# Reading a minibinder interface on methylmalonyl-CoA epimerase

The surface this binder covers on Corynebacterium methylmalonyl-CoA epimerase combines a nonpolar patch, formed by strands and loops, with lysine-bearing helices and a few polar loop residues. The binder is an acidic, 91-residue miniprotein that meets it chiefly through its first two helices.

Target sequence: MSNDVSGIEIPHEYVTCLDHVGIAVPDLDEAIEHYRSVYGWVCHHVEKNEEQGVAEAMIGPKNISEKEGMIQLLAPLSPDSTIGKFLDKKGPGIQQMCLRVNNLDALTEHIKAQGMRVLYPEAKIGTGGARINFVHPKDAGGVLLELTEPKK

Starting binder sequence: MSEEEDEEEEEEEEEEEDEDMFIDTLVSSLKFSKLSPEEKLKQMVYVVKQLGLELSDEDKEALLFALENGDDWEFVLEEIIERKRRERRRR

Backbone model:
């Protein structure tokens, strides 16, 4: 039986899907080619942010839908970048996980009420006008958790 | 050195690594924001408190001065955090 959410009322249905999993890698092109050659995934977007010293690639199946999450590959352009520091301390691996949400303010207040730590007391405007916040890794199962509310 | 002491050191290192992830995220956010020096300080105070550390009045003055003058506030914050960590380790 499929998960029929139409007949289920779930309190706090603020999370709509997994938006992405961010993976720190030493070399972006090698990681892109690995996923392509082994799993047949394609690169949907590549971006370099020279100010932050990070390059990223959003990868997933060729026919991915808007409701399906991607892998965000993150490579350092400089060793002092956030990704460079992550690689130095923890090596390659999952650097963050991002949940897509439809009401970040309400979810953030619920998270705070649980005694969990958020990075911003109020949501911040991120890339593309999306609203974002982060949850401390110890409060999120050991992984830095991003919450993103897309611009409507 | 006993196994118990080695385990405590590893737990402290893991805690500081998790703190570093949070702090690095904050620093990146503030570095490229258009927030005022006072708003940036307010966010630093909030996040540092979330980590169980606390900026003294002297720490806040040093950070605000660096922010207002375009100085290396990231280095100032790093020095403050490391001092707080050394103080925590002594207890």

Every structure and every effect on binding described here comes from computation, with no experiment behind it. Each mutant is built on the running best, the top design so far, and compared with it. Substitutions are always in the binder.

## 1. F22M, T25S and Q50H

Is this mutant predicted to improve on the starting design?

Prediction: No, it is a large step backward.

In the starting design, the binder's F22 nestles among target V118, L119, F134, V135, H136 and L144. Binder T25 touches target L119 and F134, and Q50, on helix 2, leans on target R117. The mutant cannot be placed reliably, so its contacts are unknown. Losing an aromatic ring and a methyl group may weaken the nonpolar fit, but no one substitution can be blamed.

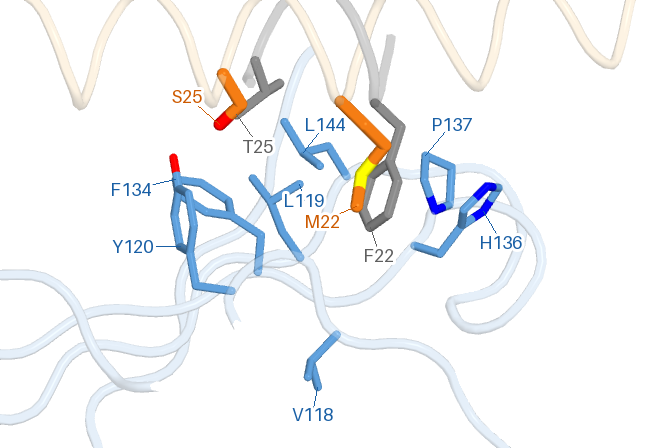
F22M and T25S near target L119, F134 and L144, with old side chains gray, new ones orange and target residues blue. Only one of the repeated predictions is pictured each time, with dashes for its possible hydrogen bonds; the text follows the consensus of the predictions, so the two can differ.

## 2. M21I

What does M21I do to the binder's predicted affinity?

Prediction: It raises it sharply.

On helix 1, methionine touches target F86, K90 and P137. Isoleucine keeps F86 and trades the others for L144, while binder D18 gains contact with target P137 and binder D24 pairs with target K89. A compact, branched side chain probably fits this nonpolar spot better. M21I is carried forward.

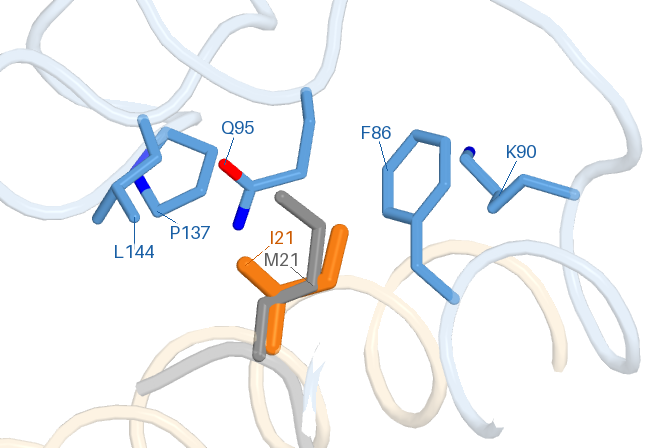
M21I with target F86, K90, P137 and L144.

## 3. Y46H

If the Y46H mutant were built, would it be expected to outbind the running best?

Prediction: Probably not; it would fall short.

Tyrosine, on helix 2, rests against target V118 and P121. Histidine keeps P121 but swaps the nonpolar contact with V118 for a hydrogen bond to its backbone. That bond apparently does not make up for a smaller, more polar ring. Y46 stays.

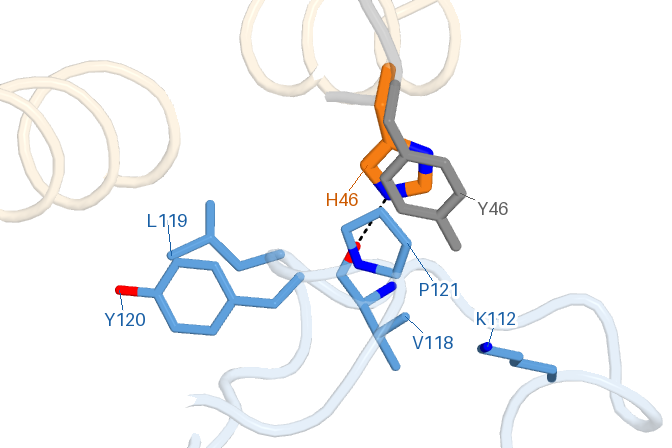
Y46H beside target V118 and P121.

## 4. D20E

Is D20E predicted to be an improvement?

Prediction: No, it is a step backward.

Both acids lie against target K89 and form a salt bridge with it, so the contacts do not explain the loss. Glutamate's extra flexibility might carry a cost. D20 stays.

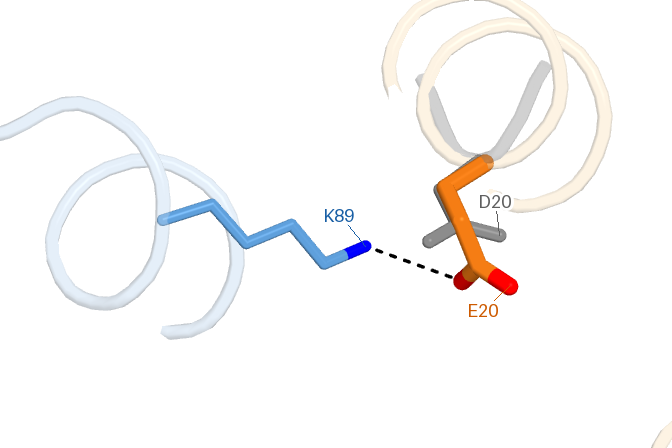
D20E and target K89.

## 5. Q43E

How does modelled affinity respond to Q43E?

Prediction: It holds about steady.

Glutamine, on helix 2, only grazes target Y120 and K124. Glutamate forms a salt bridge with K124, while binder F22 loses touch with target F134. The changes may cancel, or the ion pair may be worth little in competition with water. Q43 stays.

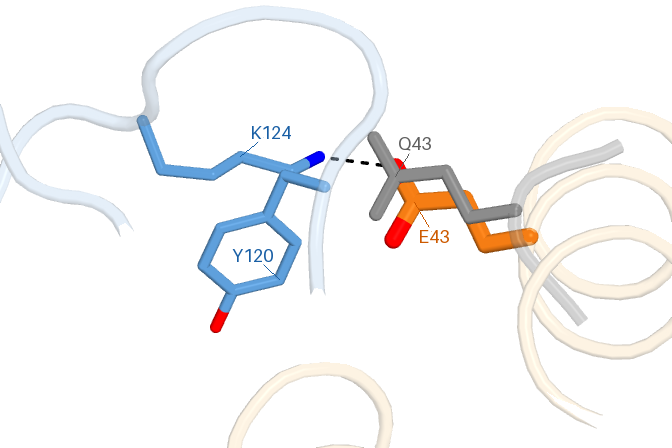
Q43E near target Y120 and K124.

## 6. E19D

Would an E19D mutant be expected to bind better than the running best?

Prediction: Most likely, yes.

Glutamate, on helix 1, hardly reaches target H136. Aspartate hydrogen-bonds to it, and binder I21 picks up target K90. The shorter side chain seems to hold the same charge in a more useful place. E19D joins M21I in the running best.

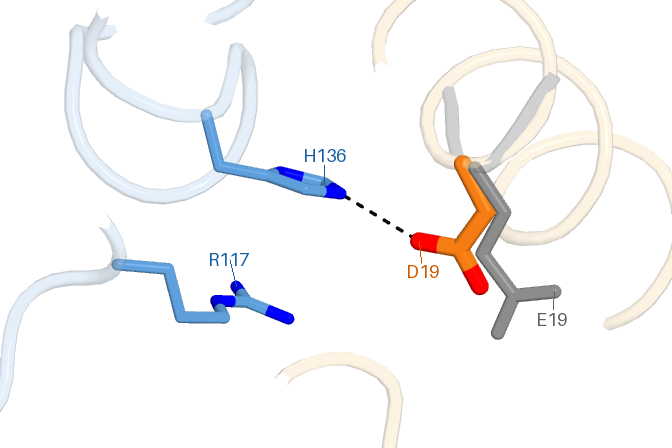
E19D with target R117 and H136.

## 7. L26W

Does L26W come out ahead in the model?

Prediction: No, it falls far behind.

Leucine merely brushes target L119, whereas tryptophan presses against L119 and Y120. Binder Y46 gains contacts with target V118 and Y120, and binder F22 reaches target P137. But F22 loses target F134 and L144, and binder V47 loses target L119. The bulky indole probably pushes its neighbors out of their seats. L26 stays.

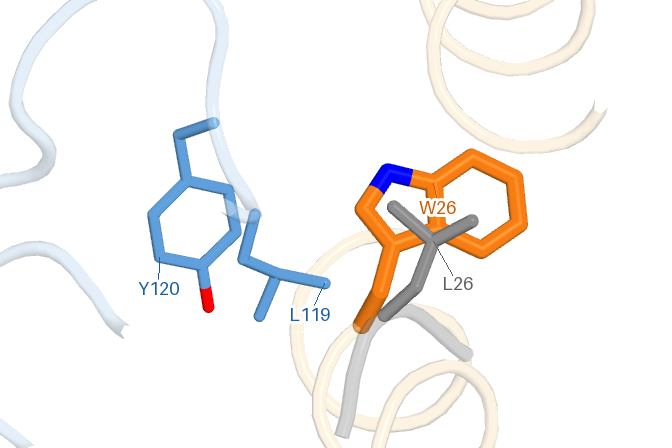
L26W against target L119 and Y120.

## 8. D20N, T25Q and Y46H

What do these substitutions do to computed affinity?

Prediction: They lower it.

Uncharged N20 gives up the salt bridge to target K89 and finds no lasting partner. Q25 keeps threonine's contacts with target L119 and F134 and adds L144, though it brings a polar amide to a greasy spot. H46 again bonds to the backbone of target V118. Y46H is unfavorable alone, so the others' share is uncertain. None is kept.

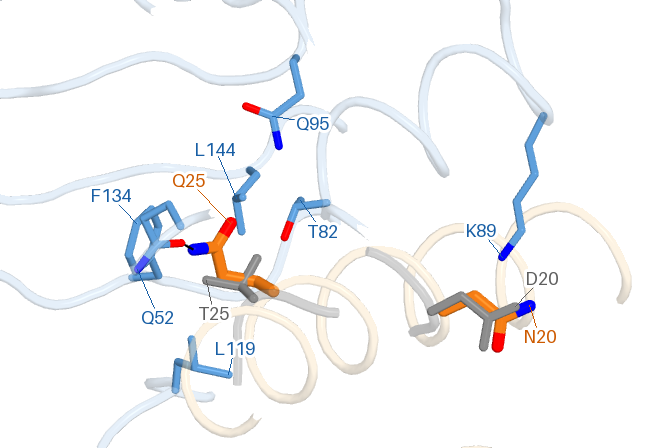
T25Q and D20N with target K89, L119, F134 and L144.

## 9. F22Y, T25M and Q43D

If built, would this mutant be expected to beat the running best?

Prediction: Probably not; it would fall far short.

Y22 hydrogen-bonds to the backbone of target R117 and L119 but loses phenylalanine's nonpolar contacts with V118 and F134. M25 extends to target L144, and D43 pairs with target K124. Elsewhere, binder E17 loses its salt bridge to target K90. The new hydroxyl may pull the ring out of place, though the effects cannot be separated here. The running best stands.

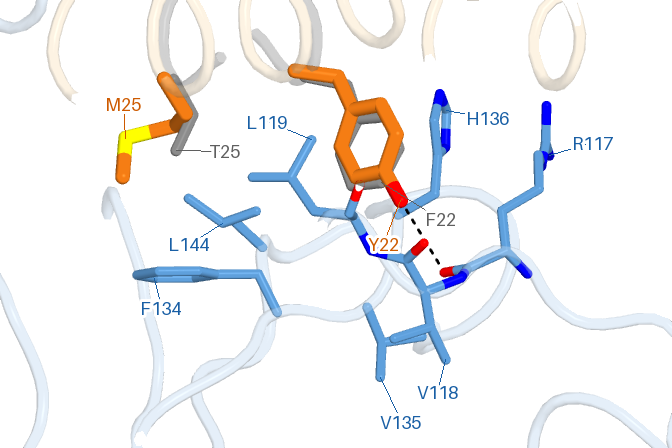
F22Y and T25M among target R117, V118, L119, F134 and L144.

## 10. I21Y, F22Y and V47I

Is this combination a predicted improvement?

Prediction: No, it is a major step backward.

Y21 keeps target F86 and L144 and exchanges K90 for P137. Y22 bonds to the backbone of target V118 and L119 while slipping off F134, V135 and L144. I47 touches target L119, as valine does. Binder D24 also loses its salt bridge to target K89. Adjacent tyrosines may crowd the patch, but neither is tested alone. Nothing is carried forward.

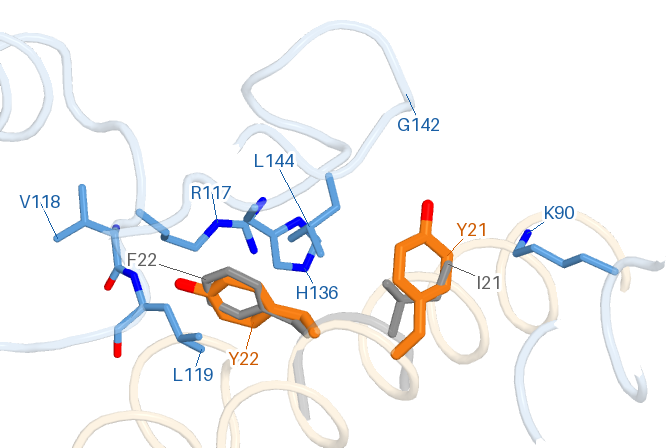
F22Y and I21Y near target K90, V118, L119 and L144.

## 11. Y46H, Q50E and R85N

Which way do these substitutions move predicted affinity?

Prediction: Down.

H46 repeats its hydrogen bond to the backbone of target V118. E50 still leans on target R117 but loses glutamine's own bond to V118, as expected when a carboxylate replaces an amide donor. Binder position 85, on helix 4, has no persistent partner either way. Binder D18 and D24 lose salt bridges to target K90 and K85, respectively. Y46H could account for the decline by itself. All three are dropped.

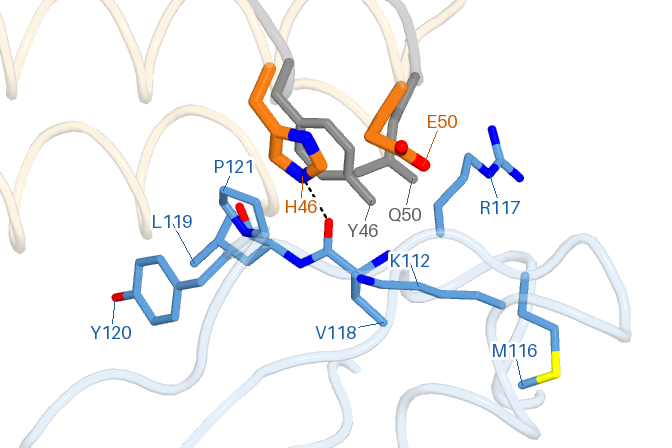
Y46H and Q50E beside target R117, V118 and P121.

## 12. Q50V

Would Q50V be expected to outbind the running best?

Prediction: Probably not; they would be even.

Valine keeps the contact with target R117 but cannot hydrogen-bond to the V118 backbone. Binder Y46 takes up a bond to that backbone and also touches target Y120, which may compensate. Q50 stays.

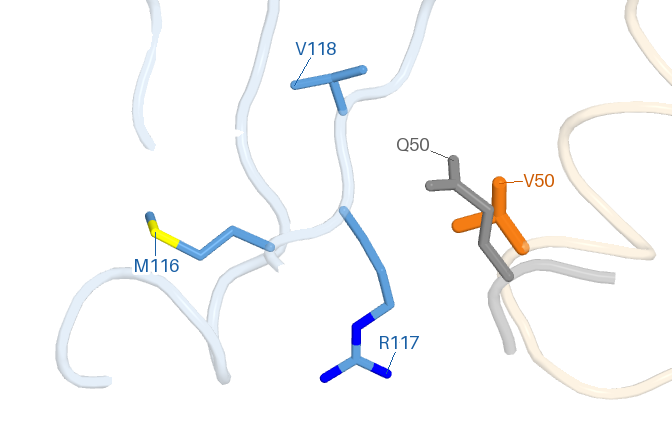
Q50V with target M116, R117 and V118.

## 13. Q43D

Is Q43D predicted to improve on the running best?

Prediction: No, the two are roughly equal.

Aspartate turns glutamine's glancing approach to target Y120 and K124 into a salt bridge with K124. As with glutamate, the pairing seems to add little. This also suggests that Q43D is not the main problem in mutant 9. Q43 stays.

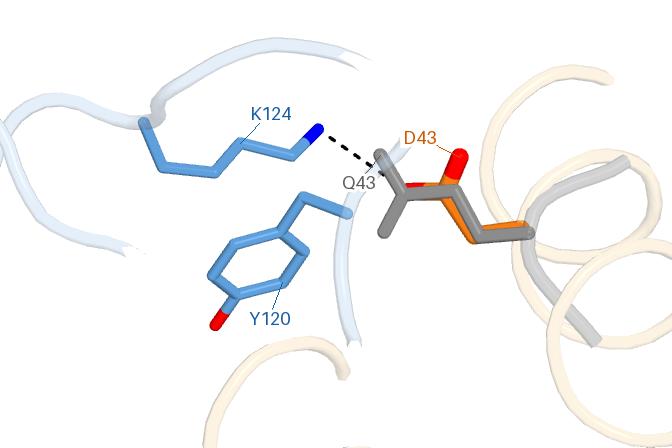
Q43D near target Y120 and K124.

## 14. D18Y, F32V and L35D

What does this trio do to modelled affinity?

Prediction: It raises it.

Y18 gives up aspartate's salt bridges to target K90 and K138, laying its ring against P137, K138 and G142. The smaller V32 keeps target Q52 but lets go of E51. In the loop after helix 1, D35 pairs with target K124, where leucine has no regular partner. Binder I21 also shifts from target F86 and K90 to P137, and binder D24 and S28 gain backbone hydrogen bonds with target T82 and Q52, respectively.

Helix 1 may be settling into a better position, but no substitution can be credited individually. All three are carried forward.

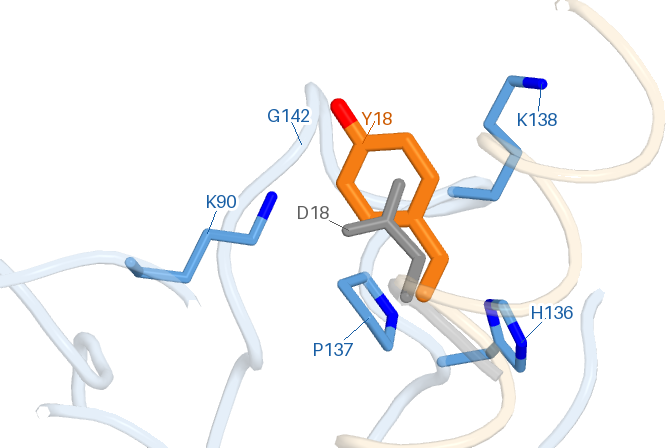
D18Y with target K90, P137, K138 and G142.

## 15. L53Y

If L53Y were built, would the model expect it to bind better?

Prediction: Probably not; it would be a tie.

Neither leucine nor tyrosine at this loop position holds any contact with the target, which probably explains why the ring makes no difference. L53 stays.

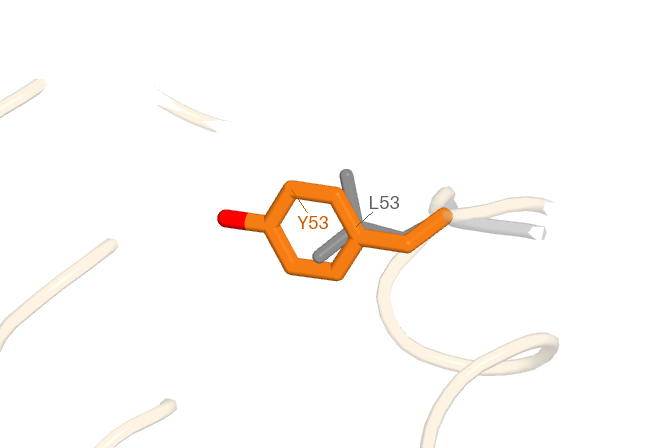
L53Y, with no target residue close enough to be drawn.

## 16. S56T

Is S56T a predicted step forward?

Prediction: No, it is about level.

Serine and threonine both sit away from the target in this loop. Binder F22 loses contact with target L144, apparently at little cost. S56 stays.

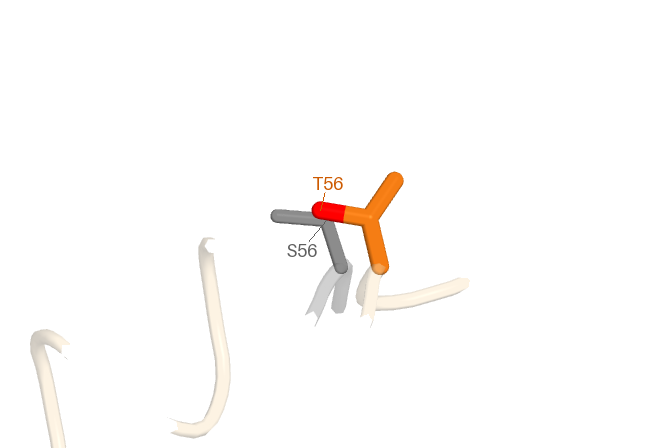
S56T, with no target residue near enough to show.

## 17. E15W, D19H and F22Y

What happens to computed affinity with these substitutions?

Prediction: It drops.

W15 lies against target K138 but forfeits glutamate's salt bridges to R117 and K138. H19 keeps a hydrogen bond to target H136 and also rests against it. Y22 again bonds to the target backbone, losing nonpolar contacts with V118, F134, V135 and L144. Binder V47 loses target L119 as well. Lost charge pairs and a displaced ring could both contribute. None is kept.

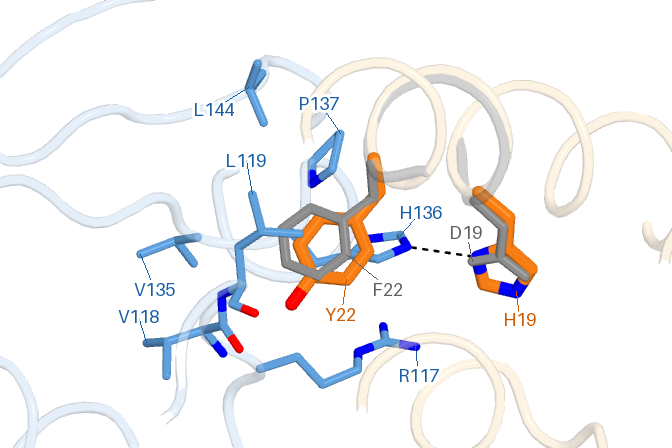
F22Y and D19H among target R117, V118, L119, H136 and L144.

## What this target wants

The overall best is mutant 14, which carries D18Y, E19D, M21I, F32V and L35D. It is predicted to bind far better than the starting design, with a confidently modelled interface.

Final binder sequence: MSEEEDEEEEEEEEEEEYDDIFIDTLVSSLKVSKDSPEEKLKQMVYVVKQLGLELSDEDKEALLFALENGDDWEFVLEEIIERKRRERRRR

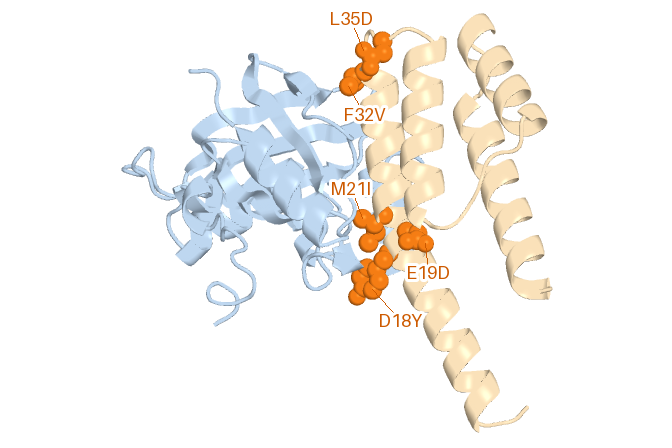
The final complex, with the target pale blue, the binder pale orange and side chains that differ from the start as orange spheres.

The predictions favor a snug nonpolar center: phenylalanine at binder position 22, among target V118, L119, F134 and L144, with isoleucine at 21 and threonine at 25. Every mutant replacing F22 or T25 fares worse, though always with other substitutions present. On helix 2, tyrosine is preferred to histidine at 46, with V47 alongside on target L119.

Around that center, the predictions favor acids facing the target's basic and polar groups. Aspartate beats glutamate at binder position 19, by target H136, and at 20, by target K89. The best design also pairs binder E15 with target R117 and K138, binder E17 with target K90, and binder D24, E74 and E78 with target K85. Y18, V32 and D35 are supported only as a set, while binder positions 43, 50, 53 and 56 tolerate the single substitutions tried.

The things to avoid are tryptophan's bulk at 26 and, more tentatively, a hydroxyl on the ring at 22. In these models, a new hydrogen bond or salt bridge is no guarantee of a gain, especially when nonpolar contact is lost in exchange.